# Side-chain variants of a minibinder against a 14-3-3 protein

The target is a eukaryotic 14-3-3 domain-containing protein.

Target sequence: MYVQLSNCIIKCLKLGIIKDSQKAYQQAFDISKAEMQPTHPIRLGLALNFSVFFYEILNSPEEACKLAKQAFDDAIAELDTLSEESYKDSTLIMQLLRDNLTLWTSDNAVEGEESEEPKE

Starting binder sequence: PPHVRFRAFQRRLRRILIRFLKRRLARETDGRRRRTAAYLIRALENVDLRDISALLMLVLEAVQYFLQ

Computed backbone of the complex, before any changes:
Amino acid sequence: MYVQLSNCIIKCLKLGIIKDSQKAYQQAFDISKAEMQPTHPIRLGLALNFSVFFYEILNSPEEACKLAKQAFDDAIAELDTLSEESYKDSTLIMQLLRDNLTLWTSDNAVEGEESEEPKE
Amino acid sequence: PPHVRFRAFQRRLRRILIRFLKRRLARETDGRRRRTAAYLIRALENVDLRDISALLMLVLEAVQYFLQ
Repeated sequence: MYVQLSNCIIKCLKLGIIKDSQKAYQQAFDISKAEMQPTHPIRLGLALNFSVFFYEILNSPEEACKLAKQAFDDAIAELDTLSEESYKDSTLIMQLLRDNLTLWTSDNAVEGEESEEPKE
Repeated sequence: PPHVRFRAFQRRLRRILIRFLKRRLARETDGRRRRTAAYLIRALENVDLRDISALLMLVLEAVQYFLQ
């Protein structure tokens, strides 16, 4: 019992840390979306990090792709807001978002799974 | 390994935050805000990236600093 309880407590603490991390990512990202332009390198960097957190830590590739695609598309729609002093950071992160999307969708791609619309 | 890329992206976010904090510090005139920016820069330079919570706490503090 004591050894098994110790293992259970350790697992619960790890799950708690992961949930707290997700909440903190979500809060930081929500604030950045409300207050920064889609091309801002801090907003893009948060989107990239949070998407990789979904993919690698939460094992949630669909959520990771959804977040990365939305952040990339929002930035593409407002490319004229890139500043000369930060455009290198912004474009590099946008490239990384797209690279991850390409990698993640080829990993999930299955021939013949092109259903017109997923059920909700 | 699955966490190697995550650490690389964490380092990039940290680097961007430090750069923007240094830009703001160069033009900040309020003594309290100057001390806050300087603290955040030092804390980000020394944070253990294996401690996800520690980095995220600093990210949140930096975002809040920029919004004030």

Every structure and binding effect described here is computed rather than measured.

## Trial 1: Arg23→Lys

Under Arg23→Lys, predicted binding to the target is essentially unaffected. On the binder's first helix, Arg23 hydrogen-bonds to the backbone of target Glu85, whereas lysine forms a salt bridge with that residue. One polar link seems to be worth about as much as the other, and the starting design remains the baseline.

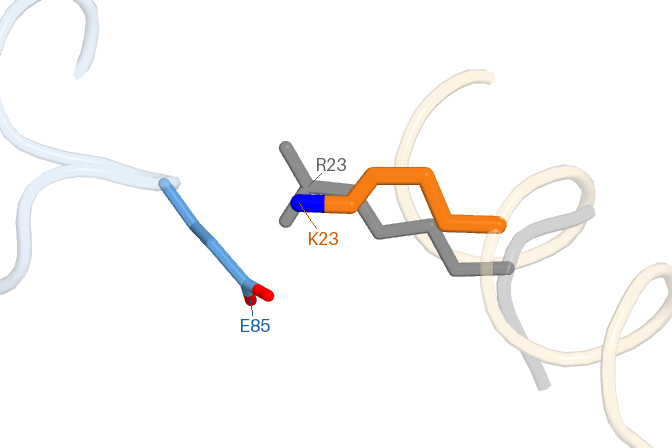
Arg23→Lys beside target Glu85, with the old side chain gray, the new one orange and the target blue. Dashes in these pictures mark polar contacts in a single prediction; the description keeps to bonds found in a majority of the models.

## Trial 2: Leu13→Ile + Phe20→Ser

The Leu13→Ile + Phe20→Ser variant is predicted to bind less favorably than the baseline. Binder Leu13 lies against target Gly45 and Asn49, while Phe20 covers target His40, Pro41 and Ser86. The variant cannot be placed reliably. Losing the aromatic ring could be responsible, but so could branching closer to the backbone at position 13.

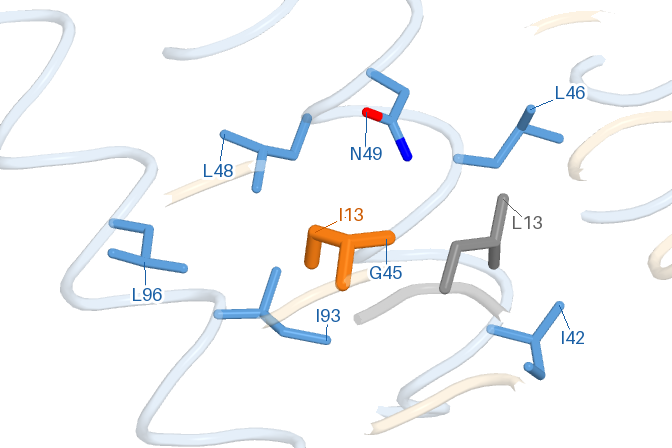
Leu13→Ile among target residues including Gly45, Leu46 and Asn49.

## Trial 3: Leu60→His

The Leu60→His mutation is predicted to hurt binding. Leu60, on the binder's third helix, rests against target Gln27 and Ala28. Histidine gives no dependable pose, so I can only infer that a polar ring suits the surface around that alanine less well than an aliphatic side chain.

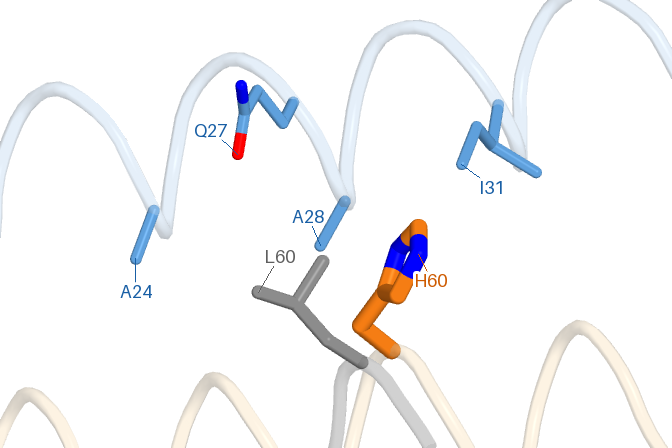
Leu60→His with target Ala24, Gln27, Ala28 and Ile31.

## Trial 4: Phe20→Thr + Val63→Tyr

With Phe20→Thr + Val63→Tyr applied, binding is expected to be reduced. Threonine removes the ring that covers target His40 and Pro41, and tyrosine adds bulk where binder Val63 only grazes target Ile31, Ile42 and Leu46. The resulting pose is uncertain, and either mutation might account for the loss.

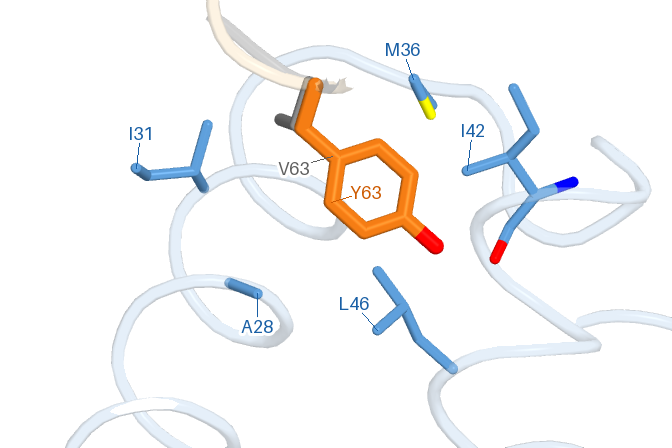
Val63→Tyr laid onto the baseline pose, near target Ile31, Met36, Ile42 and Leu46.

## Trial 5: Phe6→Arg + Gln10→Glu

In the presence of Phe6→Arg + Gln10→Glu, modelled binding appears greatly diminished. Binder Phe6 sits among target Tyr25, Val52 and Phe53, and Gln10 has a backbone hydrogen bond with target Asn49. Putting a charge into that hydrophobic cluster is a plausible cause, although without a trustworthy pose or separate variants, the glutamate cannot be excluded.

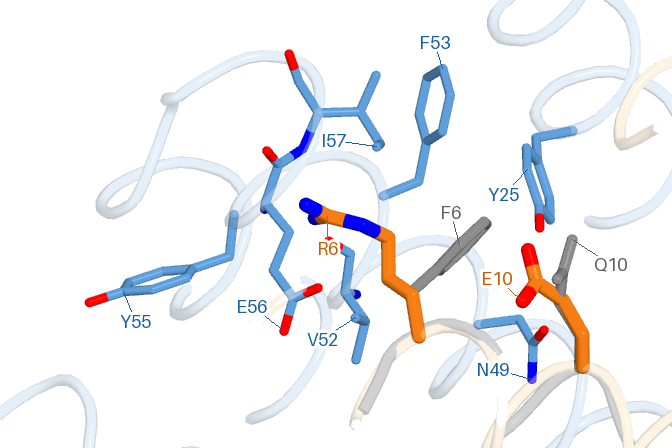
Phe6→Arg + Gln10→Glu laid onto the baseline pose, near target Tyr25, Asn49, Val52 and Phe53.

## Trial 6: Val4→Ala + Ile16→Leu

Under Val4→Ala + Ile16→Leu, predicted binding is far better. Binder Ile16 contacts target Ile93, while leucine instead reaches Pro41, Ile42 and Asp89. Position 4 makes no persistent contact before or after, though neighboring His3 now meets target Ile57.

Leucine's shape may fit this site better, and both mutations replace β-branched residues with better helix formers. Their contributions cannot be separated, and both enter the baseline.

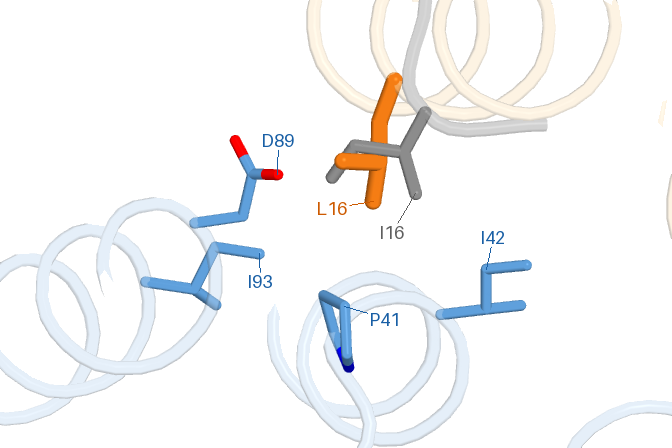
Ile16→Leu with target Pro41, Ile42, Asp89 and Ile93.

## Trial 7: Arg5→Pro + Leu60→Tyr

The Arg5→Pro + Leu60→Tyr variant is computed to bind far less favorably than the baseline. Binder Arg5 hydrogen-bonds to target Asn100, and Leu60 lies against target Ala28 and Ile31. Proline cannot reproduce that bond and may distort the first helix, while tyrosine may crowd the third helix's contact surface. No reliable pose emerges to distinguish these possibilities.

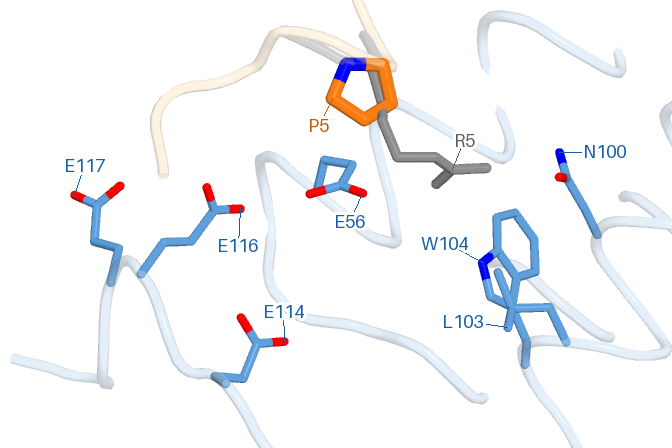
Arg5→Pro with target residues including Glu56, Asn100 and Leu103.

## Trial 8: Phe9→Thr

The Phe9→Thr mutation helps predicted binding. Binder Phe9 contacts target Leu48 and Val52 and has a backbone hydrogen bond with Asn49. Threonine keeps both hydrophobic contacts, sits against and hydrogen-bonds to Asn49, and touches target Glu120. Binder Leu13 also gains target Leu46, although binder Phe66 loses target Ile42.

A small side chain with both a methyl and a hydroxyl probably suits this partly polar patch. Thr9 joins the baseline.

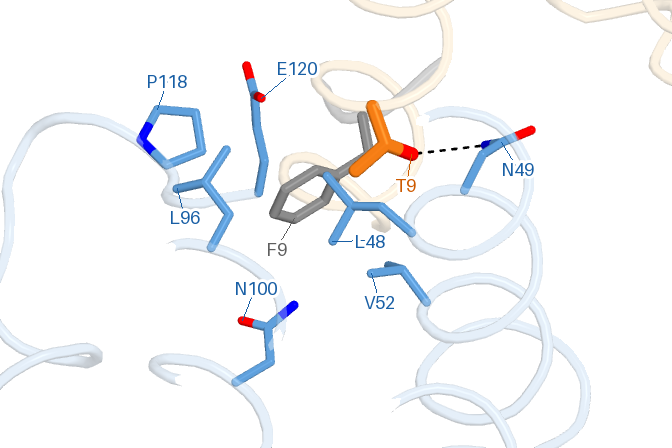
Phe9→Thr with target residues including Leu48, Asn49, Val52 and Glu120.

## Trial 9: Leu56→Tyr

With Leu56→Tyr applied, binding is predicted to weaken. Binder Leu56 contacts target Ala24 and Tyr25, while tyrosine touches Ser21 and Tyr25. Nearby, binder Ile52 loses its contact with target Tyr25. The larger ring may keep the third helix from seating comfortably.

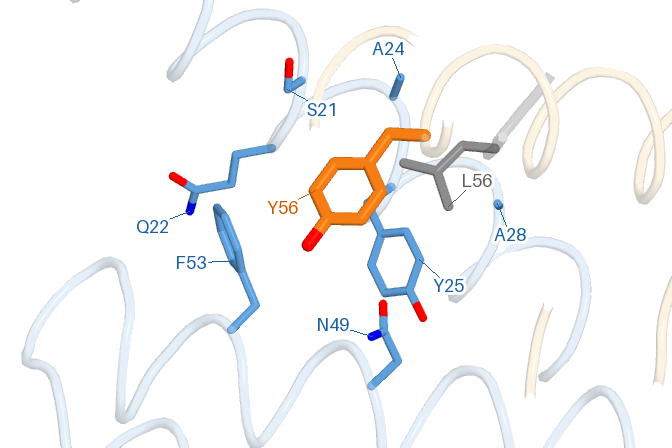
Leu56→Tyr with target residues including Ser21, Ala24 and Tyr25.

## Trial 10: Leu16→Tyr

In the presence of Leu16→Tyr, computed binding appears diminished. In the current baseline, binder Leu16 touches target Pro41 and Asp89. Tyrosine keeps both and adds target Ile42 and Ile93, so the contacts do not explain the loss. Touching more residues evidently does not guarantee a better prediction.

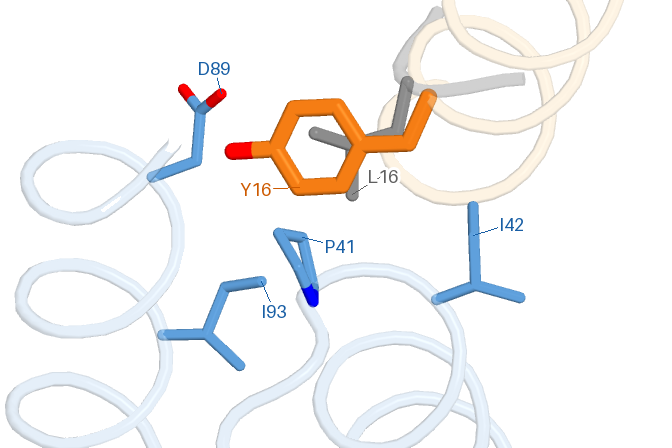
Leu16→Tyr with target Pro41, Ile42, Asp89 and Ile93.

## Trial 11: Ala8→Ser + Leu17→Ile

Under Ala8→Ser + Leu17→Ile, predicted binding is about the same. Serine keeps alanine's contact with target Glu120 and adds a hydrogen bond, while either side chain at binder position 17 meets target Ile42. Glu120 ends the target chain and may be too mobile for that bond to count for much. Neither mutation is carried forward.

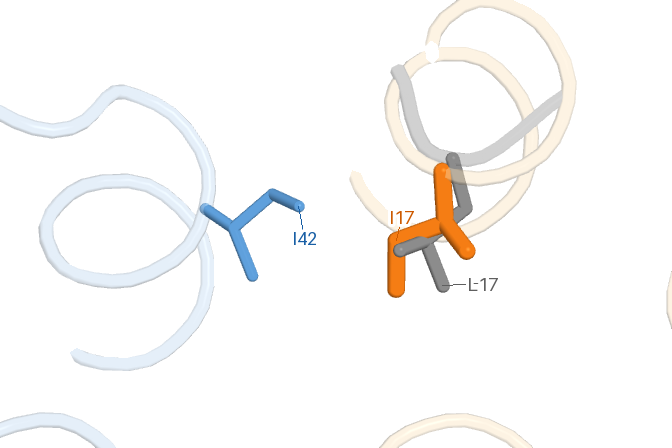
Leu17→Ile beside target Ile42.

## Trial 12: Leu13→Tyr

In complex with the target, the Leu13→Tyr variant is predicted to bind less favorably than the baseline. Tyrosine retains leucine's contacts with target Gly45 and Leu46 and reaches Ile42, hydrogen-bonding to its backbone. However, binder Thr9 loses target Leu48, and binder Phe20 trades target His40 for Ile42 and Ser86. Fitting a ring over the glycine may disturb the first helix more than the new bond repays.

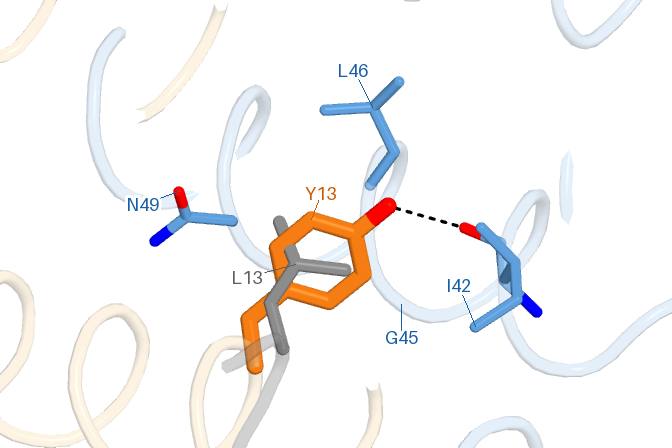
Leu13→Tyr with target Ile42, Gly45, Leu46 and Asn49.

## Trial 13: Phe6→Tyr + Leu17→Gln

The Phe6→Tyr + Leu17→Gln pair is predicted to hurt binding severely. The binder adopts a different pose, in which residue 6 leaves target Tyr25, Val52, Phe53 and Ile57 and rests only against Glu56. Residue 17 loses target Ile42 and merely brushes Asn49. Making two hydrophobic anchors more polar may undo the original arrangement, but this pair alone cannot apportion the effect.

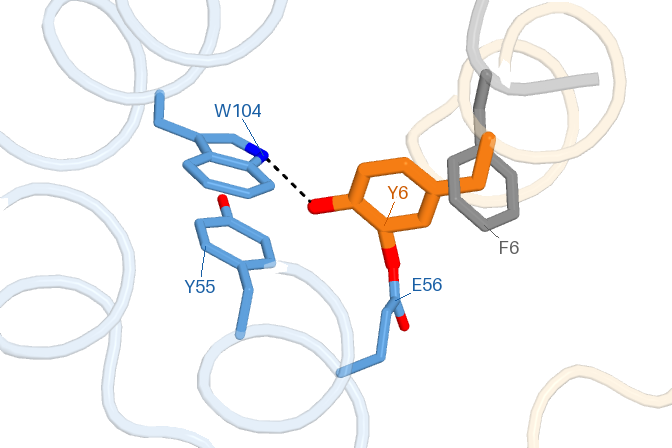
Phe6→Tyr with the old binder laid onto the new pose, near target Tyr55, Glu56 and Trp104.

## Trial 14: Phe6→Tyr

With Phe6→Tyr applied alone, binding is expected to be reduced. The ring keeps its hydrophobic partners and gains a hydrogen bond to target Tyr25. Yet binder Ile52 loses target Tyr25 and Phe53, and binder Leu60 loses target Ile31, suggesting that the hydroxyl is accommodated at the third helix's expense. The milder loss here implies that Gln17 adds to the damage in trial 13.

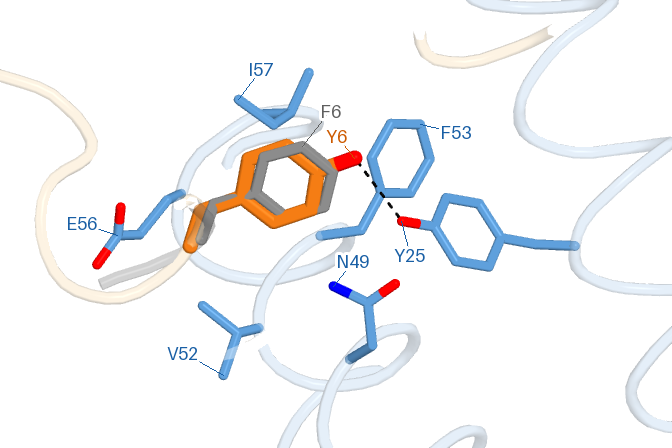
Phe6→Tyr with target residues including Tyr25, Val52, Phe53 and Ile57.

## Trial 15: Ile52→Gln

In the presence of Ile52→Gln, modelled binding appears diminished. Binder Ile52 nestles against target Ser21, Tyr25 and Phe53, all of which glutamine only skims. A flexible, polar amide is probably a poor substitute for a compact hydrocarbon beside those aromatic rings.

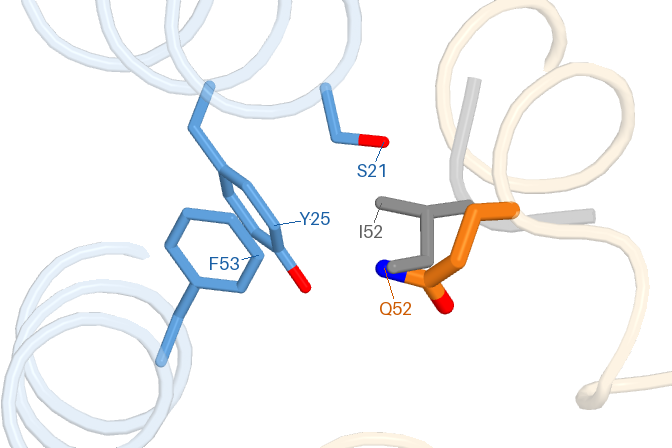
Ile52→Gln with target Ser21, Tyr25 and Phe53.

## Trial 16: Leu56→Ala

Under Leu56→Ala, predicted binding is better. Alanine keeps target Tyr25 and exchanges Ala24 for Ser21. Binder Ser53 gains a backbone hydrogen bond with target Ser21, while binder Ile52 shifts from target Tyr25 and Phe53 to Ile17.

Tyrosine at position 56 touches the same target residues as alanine with the opposite outcome, so small size may be what lets this helix settle. Ile52 also loses those aromatic contacts in trial 14, so that loss alone cannot decide the result. Ala56 joins the baseline.

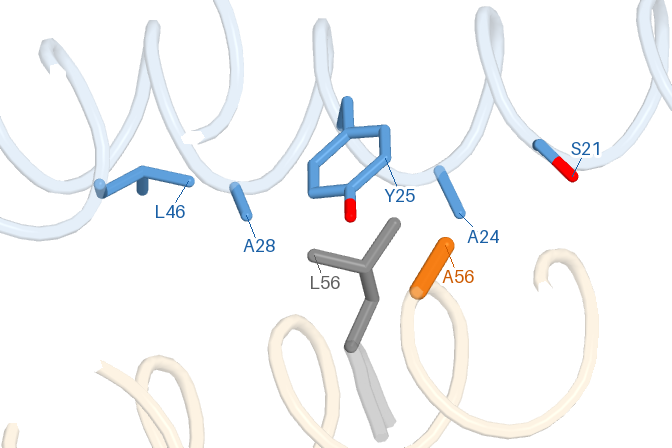
Leu56→Ala with target residues including Ser21, Ala24 and Tyr25.

## The best design and what the target favors

The best design carries Val4→Ala + Phe9→Thr + Ile16→Leu + Leu56→Ala. It is predicted to bind far better than the start, with a confidently modelled interface.

Final binder sequence: PPHARFRATQRRLRRLLIRFLKRRLARETDGRRRRTAAYLIRALENVDLRDISALAMLVLEAVQYFLQ

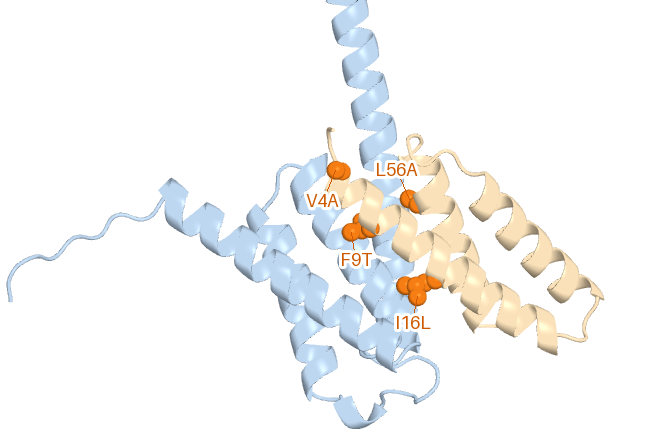
The final complex, with the target pale blue, the binder pale orange and the side chains that differ from the start as orange spheres.

On the binder's first helix, the predictions favor a hydrophobic stripe: phenylalanine at 6 against target Tyr25, Val52 and Phe53, leucine at 13 over target Gly45, and leucine at 16 beside target Pro41. Within it, threonine is preferred to phenylalanine at 9, facing target Asn49. An aliphatic residue at 17 on target Ile42 and phenylalanine at 20 by target His40 also seem favored, though that evidence comes from paired mutations. Binder Arg5 and Arg19 supply polar links to target Asn100 and Asp89, respectively, whose individual worth is untested.

On the third helix, the predictions favor hydrophobic isoleucine at 52, small alanine at 56 facing target Ser21 and Tyr25, and leucine at 60 against target Ala28. They disfavor the polar replacements tried at 52 and 60, and tyrosine at 6, 13, 16 or 56, even where it adds contacts or a hydrogen bond.